Designing an antibody Fv against an FeS cluster biogenesis protein

The target is an FeS cluster biogenesis domain-containing protein from unclassified Dehalococcoidia: MINVTEGAKKELERLLTTTVNWPEARLRLIDRGNGVLGMGVDIETPGDEIVEYEGKPVLVIEPRLANNQEGITLDVDETAGIVEIVIIEGARA

The starting Fv, numbered sequentially along each chain (H: heavy, L: light; target residues take no prefix): VH: EVQLVESGGGLVQPGGSLRLSCAASGYTEDADQSNWVRQAPGKGLEWVGWIFETSGVTTYAADFKRRFTFSLDTSKSTAYLQMNSLRAEDTAVYYCAKLVLIFGQGNYYGLVWGQGTLVTVSS VL: DIQMTQSPSSLSASVGDRVTITCSASQDISKRLNWYQQKPGKAPKVLIYFASILGSGVPSRFSGSGSGTDFTLTISSLQPEDFATYYCQQSSSPPSTFGQGTKVEIK

Predicted structure:
Amino acid sequence: MINVTEGAKKELERLLTTTVNWPEARLRLIDRGNGVLGMGVDIETPGDEIVEYEGKPVLVIEPRLANNQEGITLDVDETAGIVEIVIIEGARA
Amino acid sequence: EVQLVESGGGLVQPGGSLRLSCAASGYTEDADQSNWVRQAPGKGLEWVGWIFETSGVTTYAADFKRRFTFSLDTSKSTAYLQMNSLRAEDTAVYYCAKLVLIFGQGNYYGLVWGQGTLVTVSS
Amino acid sequence: DIQMTQSPSSLSASVGDRVTITCSASQDISKRLNWYQQKPGKAPKVLIYFASILGSGVPSRFSGSGSGTDFTLTISSLQPEDFATYYCQQSSSPPSTFGQGTKVEIK
Repeated sequence: MINVTEGAKKELERLLTTTVNWPEARLRLIDRGNGVLGMGVDIETPGDEIVEYEGKPVLVIEPRLANNQEGITLDVDETAGIVEIVIIEGARA
Repeated sequence: EVQLVESGGGLVQPGGSLRLSCAASGYTEDADQSNWVRQAPGKGLEWVGWIFETSGVTTYAADFKRRFTFSLDTSKSTAYLQMNSLRAEDTAVYYCAKLVLIFGQGNYYGLVWGQGTLVTVSS
Repeated sequence: DIQMTQSPSSLSASVGDRVTITCSASQDISKRLNWYQQKPGKAPKVLIYFASILGSGVPSRFSGSGSGTDFTLTISSLQPEDFATYYCQQSSSPPSTFGQGTKVEIK
């Protein structure tokens, strides 16, 4: 199960709105292999897990990725003086 | 940094075909949408269409749907615009623009534009 | 298709002037409208996302407003580098469409 904090949801909504301004567009969490995650832009596909911010879909996650990634949390970090989405891992291969 | 380079523009006769390329360099693993926009000399901007690179879903403006085709070569981080049955009114600078999202290291996102490539359709 | 109509098509102004450009949509697009600046020989540069959100690095003299069908770009105090052509673009419904442009010229 992939967890997304409210702070991360808010930042995902901001990213989507300020750069991708299509009503059907979502951010998509991408498995780049070997435990490395990335993010792209796509539309919803049947079976996706949908993450919402204040009722608005902002992130989609392929079911295999959602079920296989235990202990993963998307959160925000502001330590560098900018808002940055970060991955906090609790699981290892 | 992400950079986009269009190529493949040039002079072509009416009825001809041309393939434009939009090659991305830098950190492009997370770039996932390519847009094409054109501008005829002295005229405004016109959206041609887009492709979502992960799903392959495409959308075209109606005037282009039967004559223009988007495709991808993900192994080369390159998007293509195939233009067929070209007409004089297709003369324009063609821009590609990619949504770039760099996950990690101070997340960056935005629409990155190439420099454009000129297509001239003339006898 | 959603038609976007900009007004005026061109204008002449002096440095320091307040400039207002309008954009009207043929149907309700909520706030799904961007504003771009383009200088000759260059790619467009985004000024405003989502009707009113200032793009990164864009000076605060630029502002946008509106929702539904009527939108405004305002330059509060025109600077020499602001002489350019400005476009609005809707992204509510494919095909995405641009206004015809507004050329801002030195008086």

All structures and binding effects here come from computation, not measurement.

The first design, H:D30N with H:G110I, should bind the target more avidly than its parent, the starting Fv. Position H:30 in CDR-H1 only grazes R32 before and after, and H:110 in CDR-H3 has no lasting contact either way. The pose shifts, however, and H:N107 gains hydrogen bonds to E11 and R14, so the benefit may be indirect. Both changes are kept.

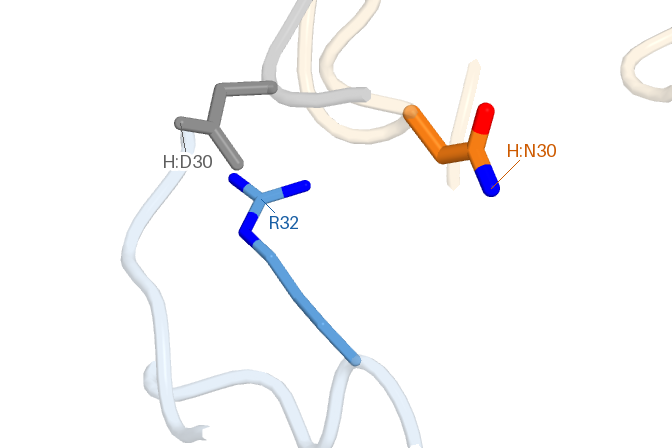
H:D30N near R32, with the old binder laid onto the new pose; the old side chain is gray, the new one orange and target residues blue. Throughout, dashed lines are the polar contacts of just the one model drawn; the text counts only contacts that most of the models share.

Introducing H:L99Y and L:R32Y is predicted to raise affinity. H:Y99 in CDR-H3 only brushes the target, as the leucine did. L:Y32 in CDR-L1 lies against N21, W22 and P23 just as the arginine did, but an aromatic ring plausibly suits this tryptophan and proline surface better. This design becomes the parent.

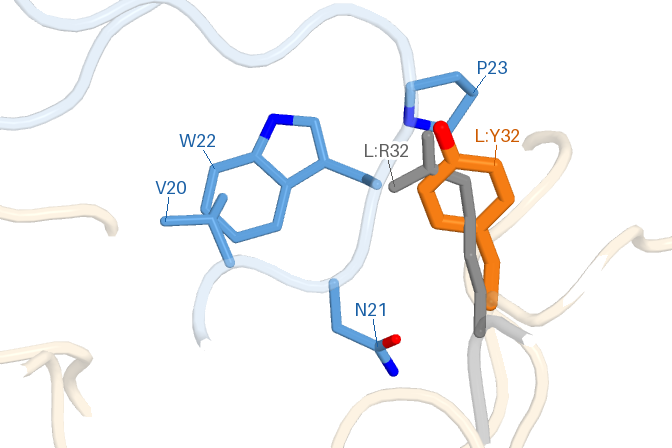
L:R32Y beside V20, N21, W22 and P23.

H:F52Y, H:N107S and H:Y108W together send predicted binding down. H:N107 hydrogen-bonds to R14 and the V83 backbone and rests on L15, whereas the shorter serine holds nothing steadily. In CDR-H2, H:Y52 trades W22 for V41, and H:S55 loses its bonds to D42 as the pose moves. H:108 stays marginal. Lost hydrogen bonds are a likely cost, and the parent stands.

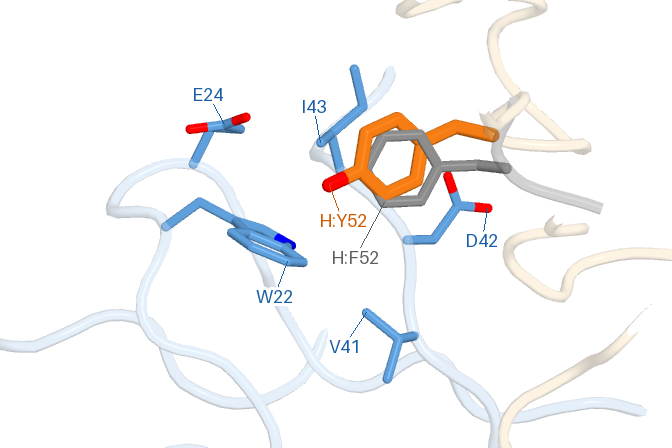
H:F52Y among W22, E24, V41, D42 and I43.

The mutant with H:Q33P, H:L101I, L:S91Y and L:S92I should bind less avidly than the parent. H:33 moves from W22 to V41, H:101 stays on M39, L:91 leaves N21 for T18 and V20, and L:92 remains peripheral. The pose shifts, again breaking the H:S55 bonds to D42 and the H:N107 bond to R14. No single change can be blamed, and none is kept.

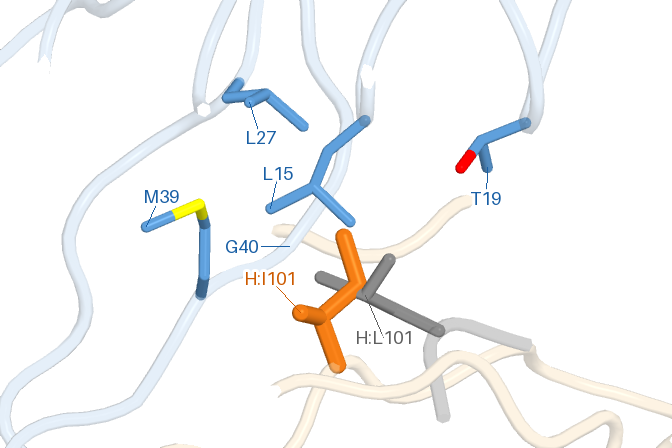
H:L101I with L15, T19, L27, M39 and G40.

Introducing H:S55A, H:Y99E, H:L101T and L:N34F is expected to lower affinity sharply. No reliable pose emerges, so we can reason only from the parent. Alanine removes the hydroxyl that bonds to D42, phenylalanine removes the amide that bonds to N21, threonine offers M39 less hydrophobic surface, and glutamate brings charge near T19. Any of these could contribute, and all are dropped.

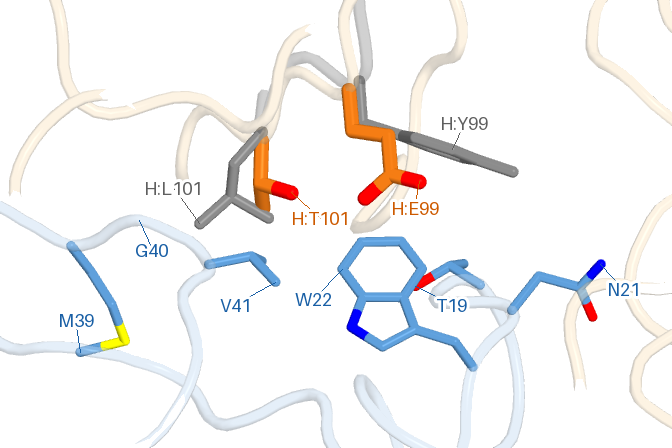
H:L101T and H:Y99E laid onto the parent's pose, near T19, N21, W22, M39, G40 and V41.

With H:F103Y and H:N107V, modelled binding falls below the parent's. H:F103 packs against M39, which the more polar tyrosine only skims. H:V107 keeps the L15 contact but loses the bonds to R14 and V83, suggesting that packing alone cannot replace the asparagine. The parent stays.

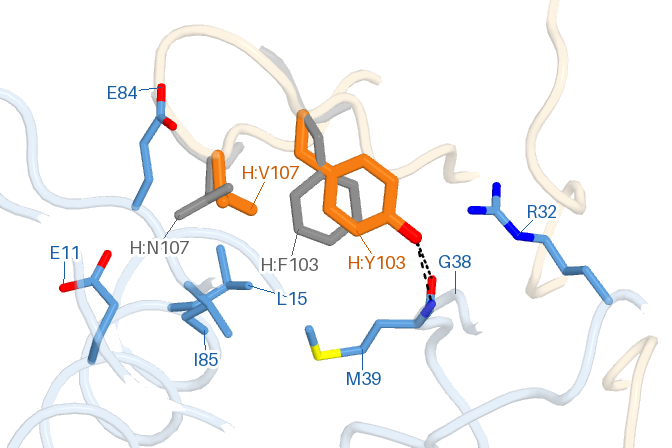
H:N107V and H:F103Y with E11, L15, R32, G38, M39, E84 and I85.

The H:S55K, H:G104Y mutant should bind less tightly than the parent. We might expect lysine to pair with D42, but it lies against T45 and gives up the serine's bonds to D42, probably being too long for the spot. H:G104 grazes E84, while tyrosine there finds no stable partner. Neither is kept.

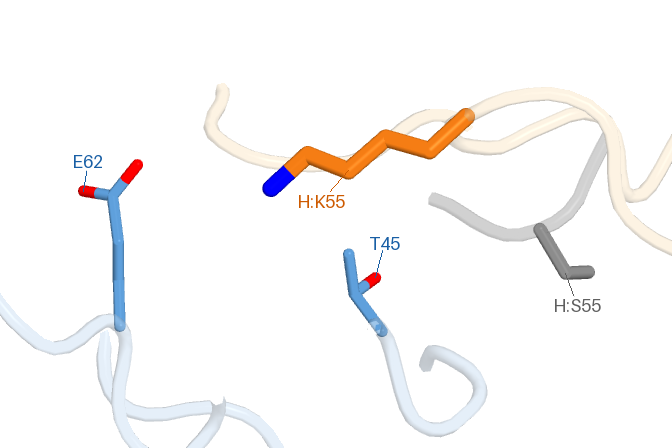
H:S55K near T45 and E62, with the old binder laid onto the new pose.

Introducing H:T54Y, H:Y109F, L:I53K and L:S91R is predicted to increase affinity. Where threonine hardly reached the target, H:Y54 packs on R28 and I30 and hydrogen-bonds to E62. H:F109 retains T19, V20 and V41 and adds the hydrophobic L15 and L27. L:R91 in CDR-L3 adds a hydrogen bond to N21 and packing on W22, while L:53 stays against T18. Several changes plausibly help, and all four enter the new parent.

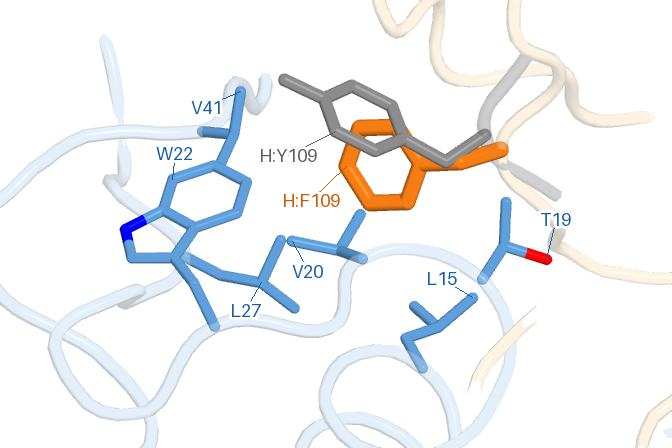
H:Y109F among L15, T19, V20, W22, L27 and V41.

For H:E29R with H:Q33S, predicted binding is down against the parent. H:E29 forms a salt bridge with R32, and arginine replaces it with a like charge that makes only glancing contact. The small H:S33 also gives up the glutamine's packing on W22. The charge reversal is the more obvious suspect, and both changes are discarded.

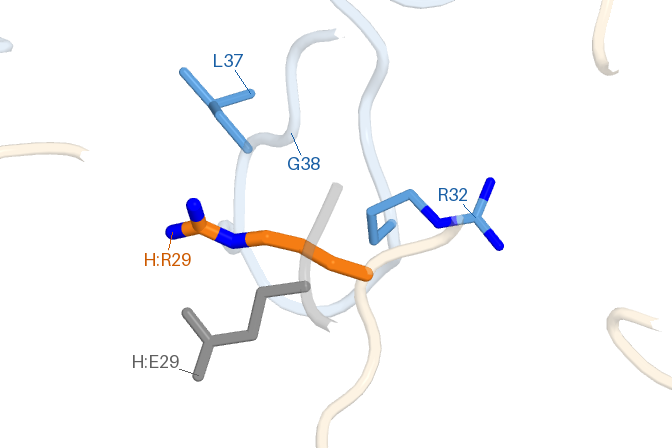
H:E29R near R32, L37 and G38.

The mutant carrying H:D32E, H:F52R, H:G106K and L:Y49R should bind far less avidly, and it has no dependable pose. In the parent, H:F52 packs against W22, D42 and I43, framework residue L:Y49 rests on T19, the H:G106 backbone bonds to E84, and H:D32 brushes V41. Replacing two rings and a glycine with long, charged side chains probably disrupts these fits. The parent is retained.

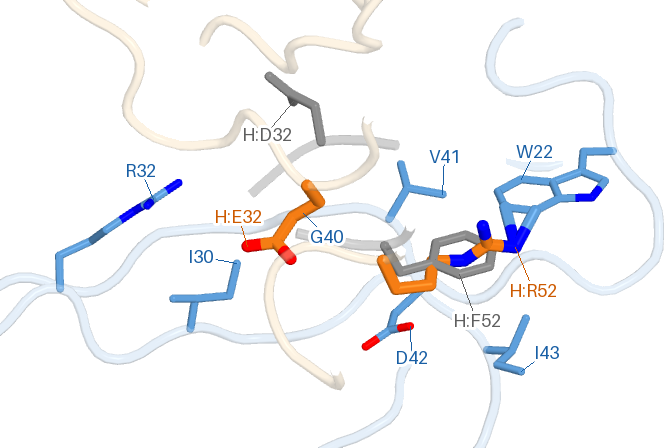
H:F52R and H:D32E with W22, I30, R32, G40, V41, D42 and I43.

Introducing H:S55N, H:Y108R and L:N34S lowers the computed affinity. H:N55 still bonds to D42 but lacks the serine's backbone bond. L:S34 preserves the bond to N21, although L:R91 loses its own, and H:108 still only skims L15. These modest polar losses may explain the drop, and the parent stays.

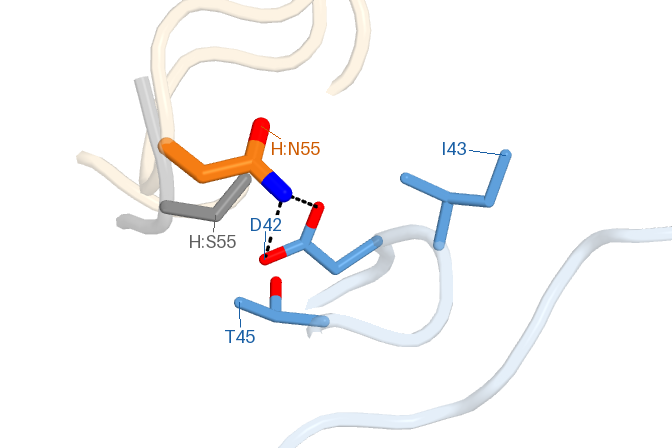
H:S55N beside D42, I43 and T45.

H:Y54T with H:F109W gives weaker predicted binding than the parent. Returning to threonine keeps R28 but forfeits I30 and the E62 bond. The bulkier H:W109 bonds to the L15 backbone and reaches G40 but leaves V20, and the H:E29 salt bridge disappears. The result is consistent with H:Y54 being useful, though the tryptophan may share the blame. Neither change is kept.

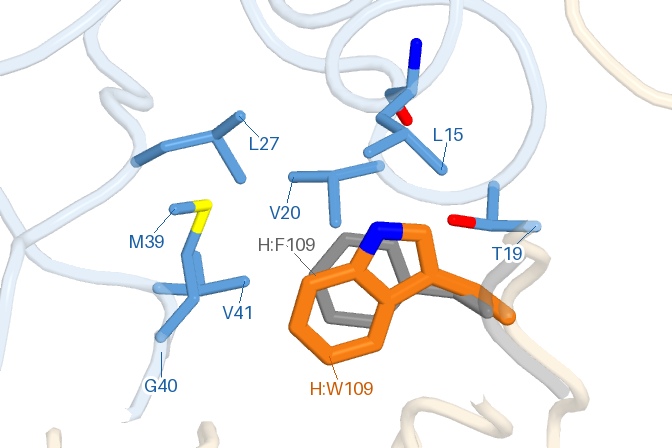
H:F109W among L15, T19, V20, L27, M39, G40 and V41.

The H:Q33E, L:S92Y mutant should bind more avidly than the parent. L:Y92 packs on P23, which serine hardly touched, and aromatic rings often sit well on proline. L:R91 gains a bond to the V20 backbone. H:E33 leaves W22 and only brushes V20 and V41 in this model, so its role is unclear. Both changes carry forward.

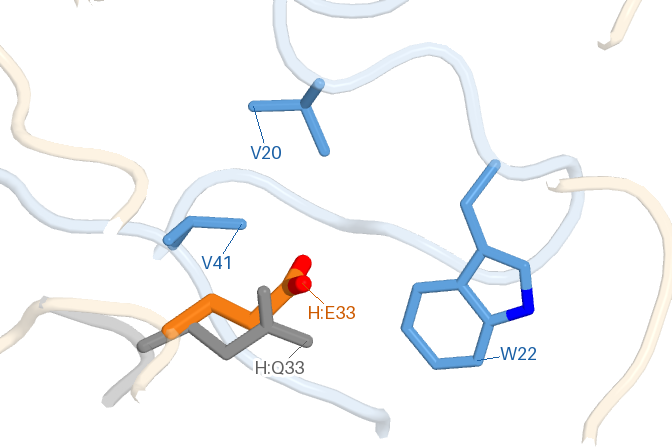
H:Q33E near V20, W22 and V41.

Introducing H:Y99I, H:F103L and H:F109A is predicted to raise affinity. H:I99 keeps the packing on T19 and V20, and H:L103 keeps M39. H:A109 surrenders the ring's broad packing and makes only a backbone bond to T19. Meanwhile H:N107 gains bonds to E11 and the backbones of V83 and I85, so smaller side chains may let CDR-H3 settle better. This becomes the parent.

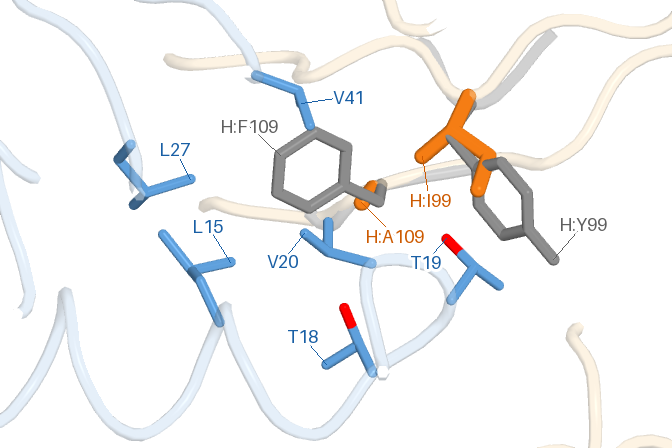
H:F109A and H:Y99I with L15, T18, T19, V20, L27 and V41.

With H:L101I and L:S93G, predicted binding is essentially flat. H:I101 keeps M39 and G40 and exchanges L15 for L27 and V41, apparently an even hydrophobic trade. L:93 makes no lasting contact as either residue. The parent stays.

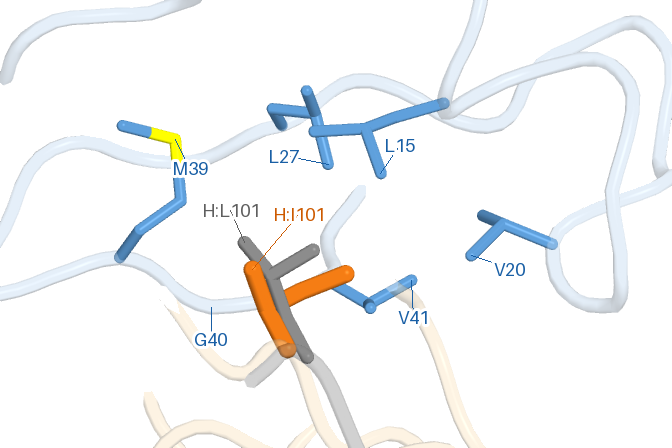
H:L101I among L15, V20, L27, M39, G40 and V41.

The best design is therefore the one that introduces H:Y99I, H:F103L and H:F109A, and it is predicted to bind far better than the start: VH: EVQLVESGGGLVQPGGSLRLSCAASGYTENADESNWVRQAPGKGLEWVGWIFEYSGVTTYAADFKRRFTFSLDTSKSTAYLQMNSLRAEDTAVYYCAKIVLILGQGNYAILVWGQGTLVTVSS VL: DIQMTQSPSSLSASVGDRVTITCSASQDISKYLNWYQQKPGKAPKVLIYFASKLGSGVPSRFSGSGSGTDFTLTISSLQPEDFATYYCQQRYSPPSTFGQGTKVEIK

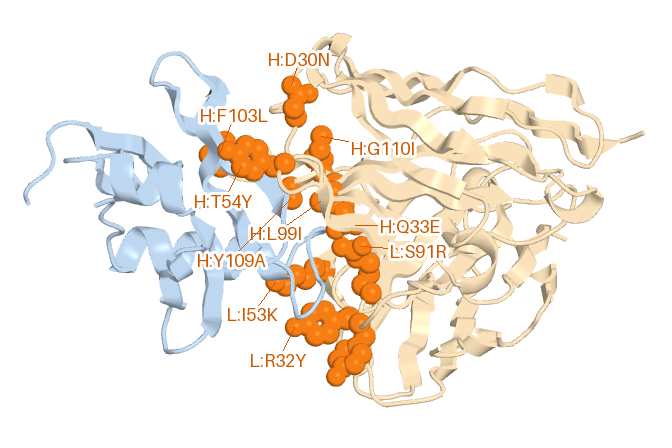
The final complex, with the target pale blue, the binder pale orange and side chains that differ from the start as orange spheres.

What does this target want? Every design combines changes, so each preference is an inference. Along its T19 to P23 loop, the predictions favor aromatic rings at L:32, L:92, H:50 and H:52, with hydrogen-bonding side chains at L:34 and L:91 for N21. Around I30 they favor an acid at H:29 for R32 and a tyrosine at H:54 that reaches E62. Serine at H:55 for D42 and asparagine at H:107 for E11 and the V83 and I85 backbones look especially worth keeping, since every design replacing either fares worse.

Against L15, T19, V20 and M39, the predictions favor aliphatic side chains at H:99, H:101 and H:103, and H:109 needs no ring. They argue against placing a positive charge opposite R32, swapping packed rings for arginine, or adding bulk at the expense of established hydrogen bonds.